The target is a response regulator receiver protein from Sphingobacterium. Its binding site is a mostly helical surface with an adjoining loop, where a hydrophobic patch is bordered by charged side chains.

Target sequence: MDAKKVIVCDDDRHILEVLKLIVEFSGAEVLVEDDSAKLFGRLNEDRPDLLIIDLWMPNLSGQEIISKIRMDDKMKNMYILCLSASDDGEEVAMRAGANQFLPKPFEMTDILQIIENNCRNIRASA

Starting binder, a 64-residue minibinder: SREARRARIREKLLAVARRFRPEALPELKRKVDDVIAGAENEEDLKERLAAFLRDIQQFAAENQ

Predicted complex (target, then binder):
């Protein structure tokens, strides 16, 4: 009940290392995925409290994955934080159905607050 | 324990530093030690971690 599960998907392994450290610092369990093509199956097996996903990836884009999640009855209410360095990233992410957006480079404290807020939302719905 | 947790954080910061700036690793080791040993409390640790991770991200962006 107290442990949060966060899945992080970004094809940039440098960013994955940073995000993994931040999530571990929060005390949440973290699973990393550098291959967007495998992400949907992983989400089905290991439903996270929070998905942190990069917007532009070579196989499936974050936009495509977010849209697929929102169309899936089991996953459509998942909390999704989208990250991007692109100028129009926030507009694209929010239109696809992301709950929040942070530009790259992101702040550790912003990530930590998003993780904390998700725990409260999950308890309220249970 | 807190001491074990901080040692694990130190190891992960060094791994990040090595991946982003291997040529500056001796200097970055001092900065990592300042983050861990210099922090007066957990809030100070979080602030120092955040600053270090922000700086590392900017370096990666500039080299892409």
């Amino acid at each position: 009940m107290d442990a949060k599960k966060v899945i992080v998907c970004d094809d940039d392994r440098h960013i994955l290392e940073v995000l993994k450290l931040i999530v571990e610092f929060s005390g949440a369990e973290v699973l990393v995925e550098d291959d967007s093509a495998k992400l949907f199956g992983r989400l089905n097996e290991d439903r996270p409290d929070l998905l942190i996903i990069d917007l532009w990836m070579p196989n499936l884009s974050g936009q495509e994955i977010i849209s697929k999640i929102r169309m899936d009855d089991k996953m459509k209410n998942m909390y999704i934080l989208c990250l991007s360095a692109s100028d129009d990233g926030e507009e694209v992410a929010m239109r696809a159905g992301a709950n929040q957006f942070l530009p790259k480079p992101f702040e550790m404290t912003d990530i930590l607050q998003i993780i904390e807020n998700n725990c409260r939302n999950i308890r309220a719905s249970a | 324990s807190r001491e074990a947790r901080r040692a694990r954080i130190r190891e992960k910061l060094l791994a990040v530093a090595r991946r982003f700036r291997p040529e500056a690793l001796p200097e970055l080791k001092r900065k990592v030690d300042d983050v861990i040993a210099g922090a007066e409390n957990e809030e100070d640790l979080k602030e120092r971690l955040a600053a270090f991770l922000r700086d590392i991200q900017q370096f990666a962006a500039e080299n892409q």

All structures and effects described here are computed predictions, plausible but not verified by measurement.

The binder meets the target with helices 1 and 3. Helix 1 runs along the target's His14, Glu17, Val18, Leu21 and Phe25, while helix 3 covers the target's Val18, Ile22, Phe25 and Met108 and reaches the loop around Phe106. Each design is made from the best design so far, initially the starting binder, and its edits are carried forward only if it improves on that design.

Design 1 changes lysine 12 to histidine and glutamine 57 to isoleucine, and the predicted effect on binding is detrimental. In the starting binder, Lys12 on helix 1 lies against the target's Leu21 and forms a salt bridge with Glu24, while Gln57 on helix 3 contacts the target's Pro105 and Phe106 and hydrogen-bonds to the Phe106 backbone. Isoleucine cannot make that side-chain bond, and histidine is mostly uncharged. However, the variant has no reliable pose, and neither edit can be singled out.

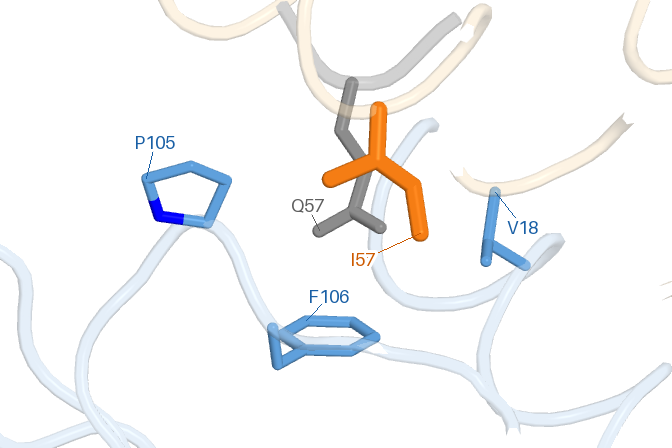
Glutamine 57 to isoleucine, with the old side chain in gray, the new one in orange and the target's Val18, Pro105 and Phe106 in blue. Throughout, dashed lines are the polar contacts of just the one model drawn; the description keeps to bonds found in a majority of the models.

Should glutamine 57 to phenylalanine be adopted, as in design 2, the target is expected to be held far more weakly. The binding geometry becomes uncertain. A rigid aromatic ring may fit poorly against the target loop, where glutamine offers a flexible chain.

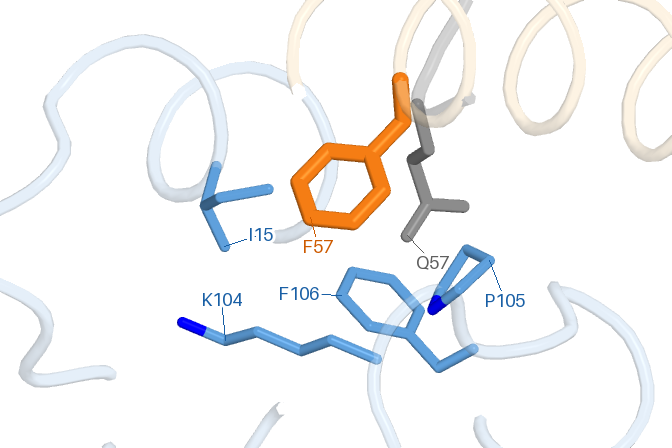
Glutamine 57 to phenylalanine, overlaid on the earlier pose beside the target's Ile15, Lys104, Pro105 and Phe106.

Design 3 changes phenylalanine 20 to histidine and leucine 53 to arginine, and its modelled binding falls far short of the best design so far. Binder Phe20 originally rests on the target's His14 and Val18, and binder Leu53 on Val18 and Ile22. No dependable complex emerges. Burying a charge on the hydrophobic patch is a plausible cause, although the two edits are not separated.

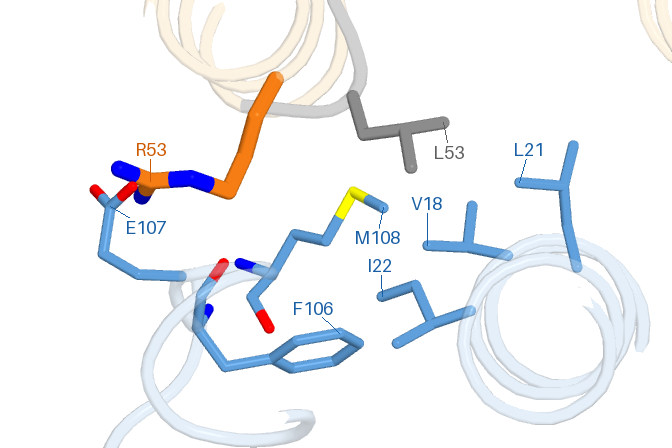
Leucine 53 to arginine, overlaid on the earlier pose among the target's Val18, Leu21, Ile22, Phe106, Glu107 and Met108.

With lysine 12 to glutamate and lysine 46 to glutamate, one would expect design 4 to bind more weakly than the best design so far. The first edit replaces the salt-bridge partner of the target's Glu24 with a like charge. The second shortens a helix 3 side chain that lies across the target's Phe25 and Leu112. Either could contribute, and the new pose is too uncertain to distinguish them.

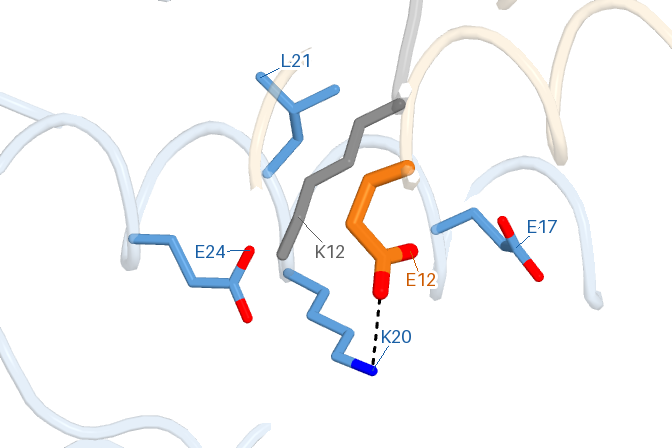
Lysine 12 to glutamate, near the target's Glu17, Lys20, Leu21 and Glu24.

For design 5, leucine 53 to glutamine, predicted affinity is much lower. The binder can no longer be placed with confidence. Glutamine is close to leucine in size but polar, which suggests that the target's Val18 and Ile22 need a hydrophobic partner, consistent with the arginine result.

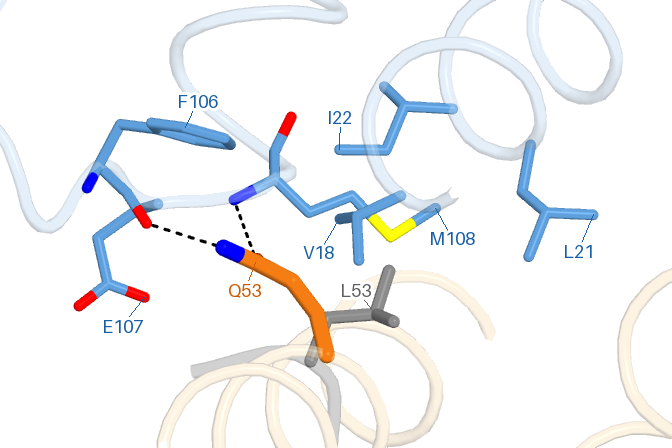
Leucine 53 to glutamine, among the target's Val18, Leu21, Ile22, Phe106, Glu107 and Met108.

Design 6 changes arginine 5 to aspartate and phenylalanine 20 to alanine, and the computed effect is roughly neutral. Binder Arg5 packs against the target's Phe25 and hydrogen-bonds to its backbone, whereas Asp5 makes no lasting contact. Binder Ala20 loses the target's Val18 and only grazes His14. These contacts at the two ends of helix 1 appear dispensable, at least when changed together, but the edits are not kept.

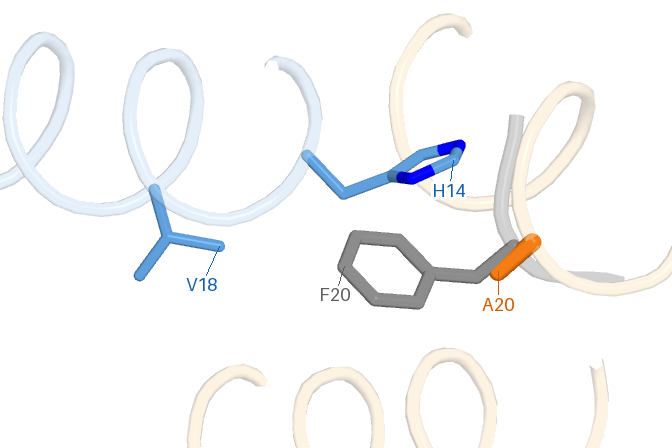
Phenylalanine 20 to alanine, beside the target's His14 and Val18.

Should isoleucine 56 to valine and glutamine 57 to methionine be adopted, as in design 7, the target is predicted to be held far more tightly. Binder position 56 has no stable target contact before or after. Met57 gives up the hydrogen bond and the contact with the target's Pro105, but keeps Phe106 and reaches Val18. On helix 1, Ala15, Val16 and Arg19 gain packing against the target's Glu17, Val18 and Arg13, respectively. A flexible hydrophobic chain plausibly suits the space between the target's helix and loop, although Val56 may contribute from within the binder. Both edits are carried forward in the new best design so far.

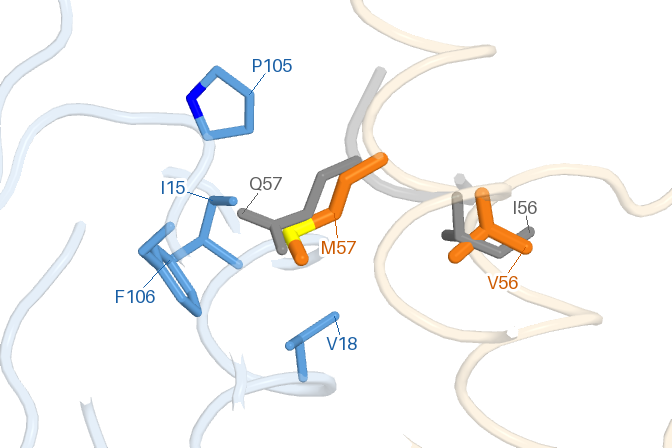
Glutamine 57 to methionine and isoleucine 56 to valine, with the target's Ile15, Val18, Pro105 and Phe106.

Design 8 changes arginine 6 to phenylalanine, and its predicted binding greatly underperforms design 7. Arg6, on binder helix 1, has no persistent contact with the target, yet the variant lacks a reliable pose. The contacts do not explain this loss.

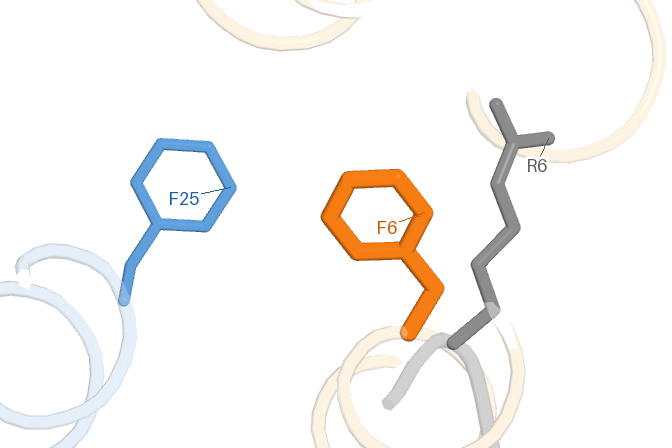
Arginine 6 to phenylalanine, shown with the target's Phe25.

With leucine 49 to valine, one would expect design 9 to bind far more weakly. Val49 on binder helix 3 still touches the target's Phe25 and Met108, but binder Arg5 loses its packing against Phe25. The shorter, beta-branched valine may fill this space less well, and it is also less favorable in a helix.

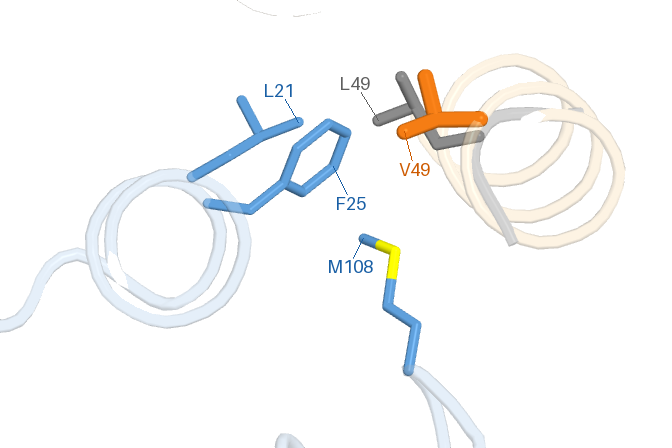
Leucine 49 to valine, beside the target's Leu21, Phe25 and Met108.

For design 10, lysine 12 to phenylalanine with leucine 49 to glutamate, computed affinity is much lower. No trustworthy pose is found. The edits remove the salt bridge to the target's Glu24 and put a carboxylate where leucine meets the target's Phe25 and Met108. Burying that charge would probably be costly, although its share of the loss is unknown.

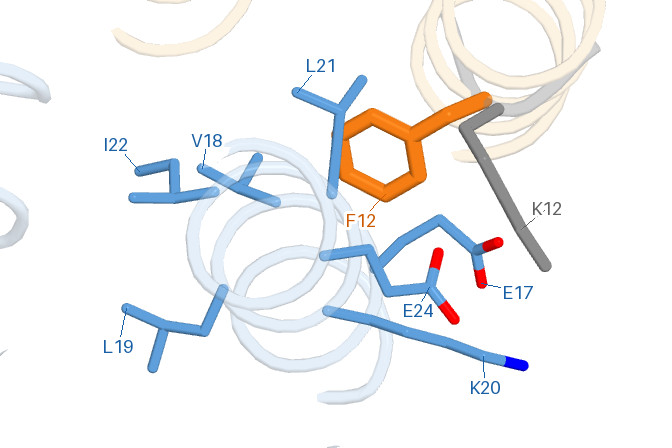
Lysine 12 to phenylalanine, overlaid on the earlier pose near the target's Glu17 through Ile22 and Glu24.

Design 11 changes lysine 12 to arginine and lysine 29 to alanine, and the predicted effect is strongly detrimental. Like the lysine it replaces, binder Arg12 contacts the target's Leu21, pairs with Glu24 and sits near the like charge of Lys20, and it adds packing against Glu24. Position 29, on binder helix 2, has no steady hold on the target in either form. Elsewhere, binder Ala15 and Arg54 lose packing against the target's Glu17 and Glu107, respectively, suggesting a shift that either edit could cause.

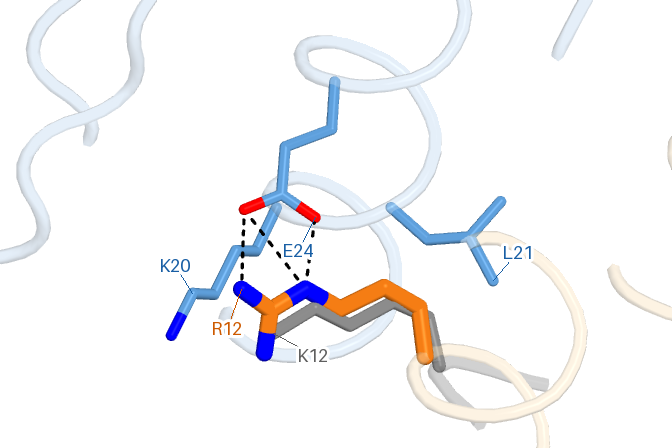
Lysine 12 to arginine, beside the target's Lys20, Leu21 and Glu24.

Should arginine 5 to phenylalanine and valine 16 to asparagine be adopted, as in design 12, a far weaker hold on the target is expected. Binder Arg5 previously engages the target's Phe25, and binder Val16 sits against Glu17 and Val18. The new arrangement is uncertain. A polar asparagine may suit the target's Val18 poorly, but the ring at position 5 could also be responsible.

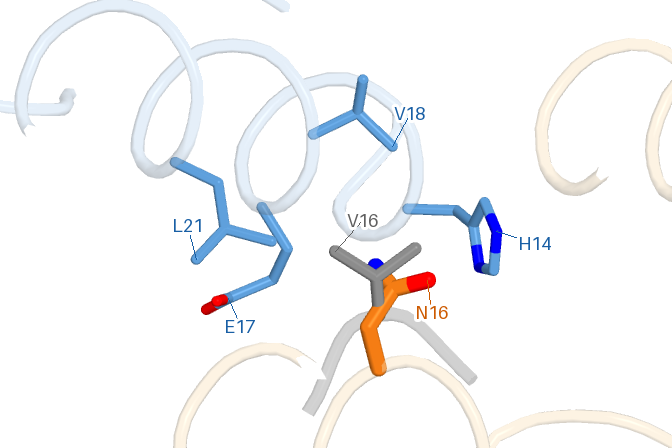
Valine 16 to asparagine, among the target's His14, Glu17, Val18 and Leu21.

Design 13 changes arginine 19 to serine, and its modelled binding trails the best design so far by a wide margin. In design 7, binder Arg19 lies against the target's Arg13 and His14 and forms a salt bridge with Glu17. Serine makes only backbone hydrogen bonds, with Arg13 and His14. Binder Met57 and Ala60 gain contacts with the target's Ile15 and His14, but binder Arg5 releases Phe25 and Ala15 releases Glu17. The long, charged arginine may therefore help seat all of helix 1.

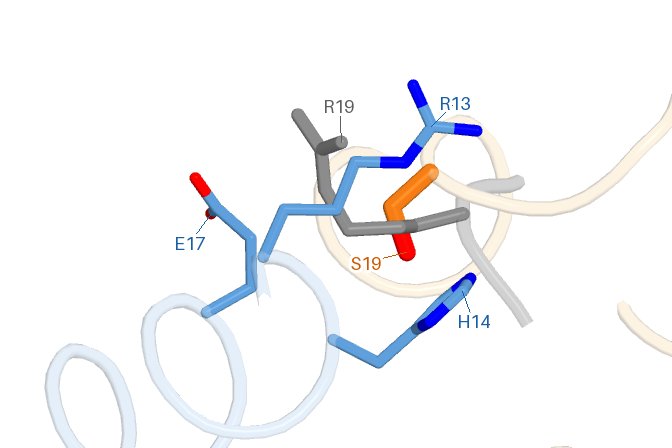
Arginine 19 to serine, beside the target's Arg13, His14 and Glu17.

With lysine 12 to glycine, one would expect design 14 to bind more tightly than the best design so far. Glycine gives up the salt bridge to the target's Glu24 and scarcely reaches Leu21, but it also removes a positive charge near the target's Lys20. Binder Leu53 now reaches Leu21, and the charge of binder Arg19 no longer lies close to that of the target's Arg13. Less repulsion and less bulk may let the helices settle more favorably. The edit is kept, making this the best design so far.

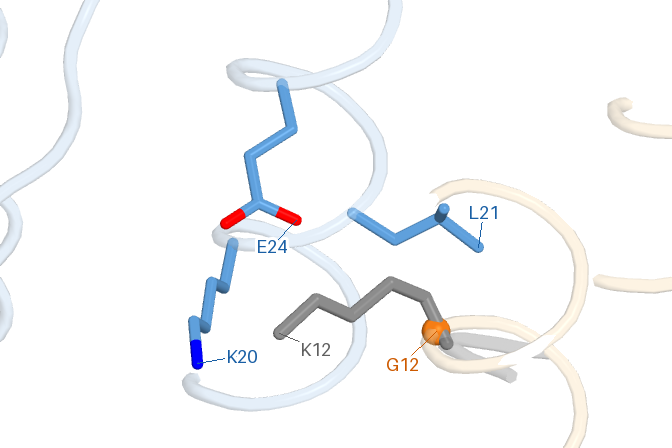
Lysine 12 to glycine, beside the target's Lys20, Leu21 and Glu24.

For design 15, alanine 50 to arginine, predicted affinity is far below that of design 14. Ala50 on binder helix 3 sits against the target's Met108, and the variant has no well-defined pose. There is probably too little room here for a long, charged side chain.

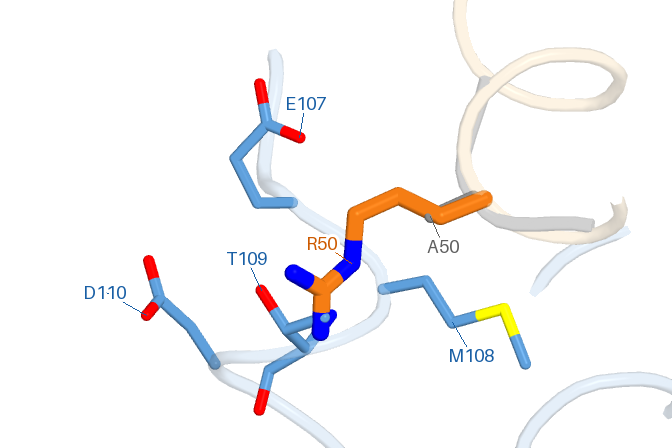
Alanine 50 to arginine, overlaid on the earlier pose near the target's Glu107, Met108, Thr109 and Asp110.

Design 16 changes arginine 5 to tryptophan, and the computed effect is strongly detrimental. Binder Trp5 retains the packing and hydrogen bond to the target's Phe25 and adds a bond to the Glu24 backbone. Farther along helix 1, however, Ala15 loses its contact with the target's Glu17, and Arg19 loses its salt bridge to the same residue. The bulky ring may displace the helix.

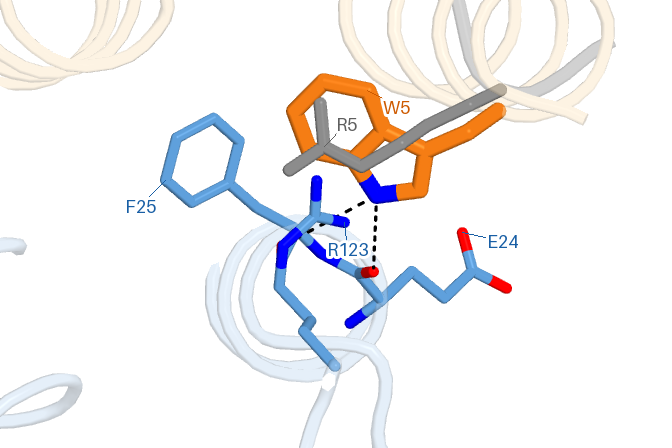
Arginine 5 to tryptophan, with the target's Glu24, Phe25 and Arg123.

Should glycine 12 to glutamate and lysine 46 to glutamate be adopted, as in design 17, the target is predicted to be held far more weakly. As in design 4, this pair of glutamates yields no reliable complex. Added bulk and negative charge near the target's Leu21 and Glu24, or poorer coverage of its Phe25 and Leu112, could account for the result.

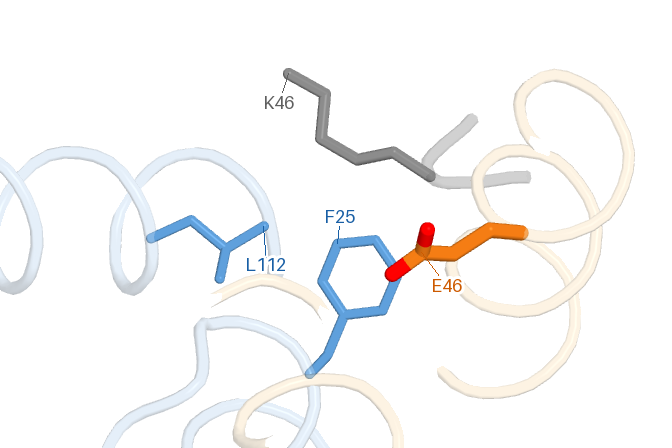
Lysine 46 to glutamate, overlaid on the earlier pose beside the target's Phe25 and Leu112.

Design 18 changes glycine 12 to glutamate and methionine 57 to phenylalanine, and its modelled binding greatly underperforms the best design so far. The edits put a charged side chain next to the target's Leu21 and a rigid ring where methionine meets the target's Val18 and Phe106. The resulting pose is uncertain, and both edits may contribute.

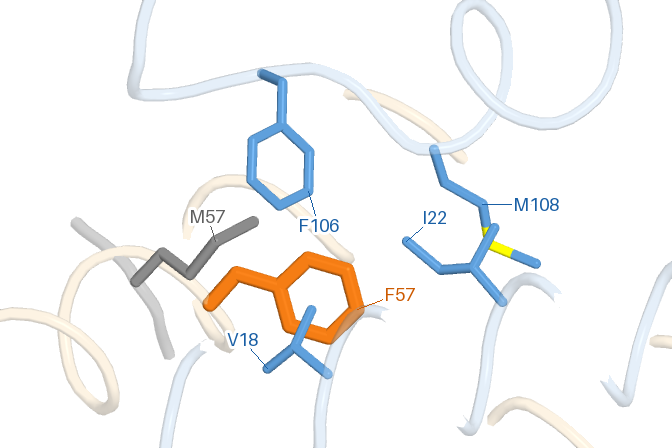
Methionine 57 to phenylalanine, with the target's Val18, Ile22, Phe106 and Met108.

For design 19, methionine 57 to phenylalanine alone, predicted affinity is much lower. Binder Phe57 keeps the target's Val18 and Phe106 and adds Ile15 and Pro105. Meanwhile, binder Ala15 loses the target's Glu17, and binder Arg19 trades its Glu17 salt bridge for simple packing and again approaches the like charge of the target's Arg13. The ring seems to gain local contact at the expense of helix 1, in keeping with the poor fit inferred for design 2.

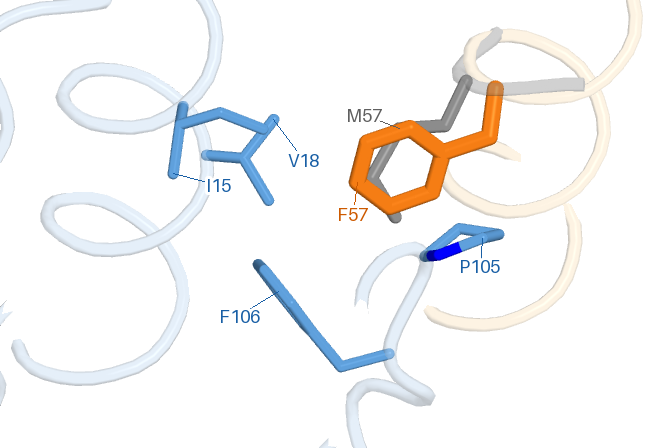
Methionine 57 to phenylalanine, with the target's Ile15, Val18, Pro105 and Phe106.

The best design overall is design 14, which carries lysine 12 to glycine, isoleucine 56 to valine and glutamine 57 to methionine. It is predicted to bind far better than the starting binder, and its interface is modelled with confidence.

Final sequence: SREARRARIREGLLAVARRFRPEALPELKRKVDDVIAGAENEEDLKERLAAFLRDVMQFAAENQ

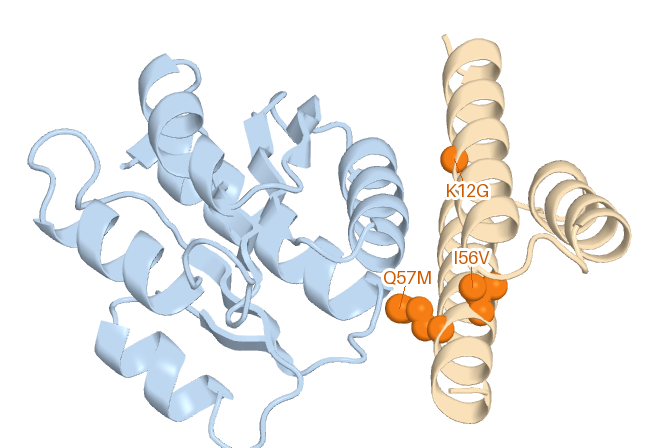
The whole final complex, with the target in pale blue, the binder in pale orange and the side chains that differ from the start as orange spheres.

Against this target, the predictions favor a hydrophobic face on binder helix 3: Leu49 on the target's Phe25 and Met108, a small Ala50 on Met108, Leu53 across Val18, Leu21, Ile22 and Met108, and a flexible Met57 between Val18 and Phe106, the last tested only alongside Val56. Binder Lys46 and Arg54 flank this face, with Arg54 pairing with the target's Glu107. On helix 1, the predictions favor glycine over lysine at position 12 and an arginine at 19 that can pair with the target's Glu17, while Ile9, Leu13 and Val16 supply nonpolar packing. Binder Arg5 and Phe20 appear more dispensable.

The predictions disfavor polar or charged residues in the hydrophobic center, a shorter branched chain at binder position 49, arginine at 50, paired glutamates at 12 and 46, and aromatic rings at 5, 6 or 57. They also caution against adding local contacts at the cost of the hold that helix 1 has on the target's Glu17.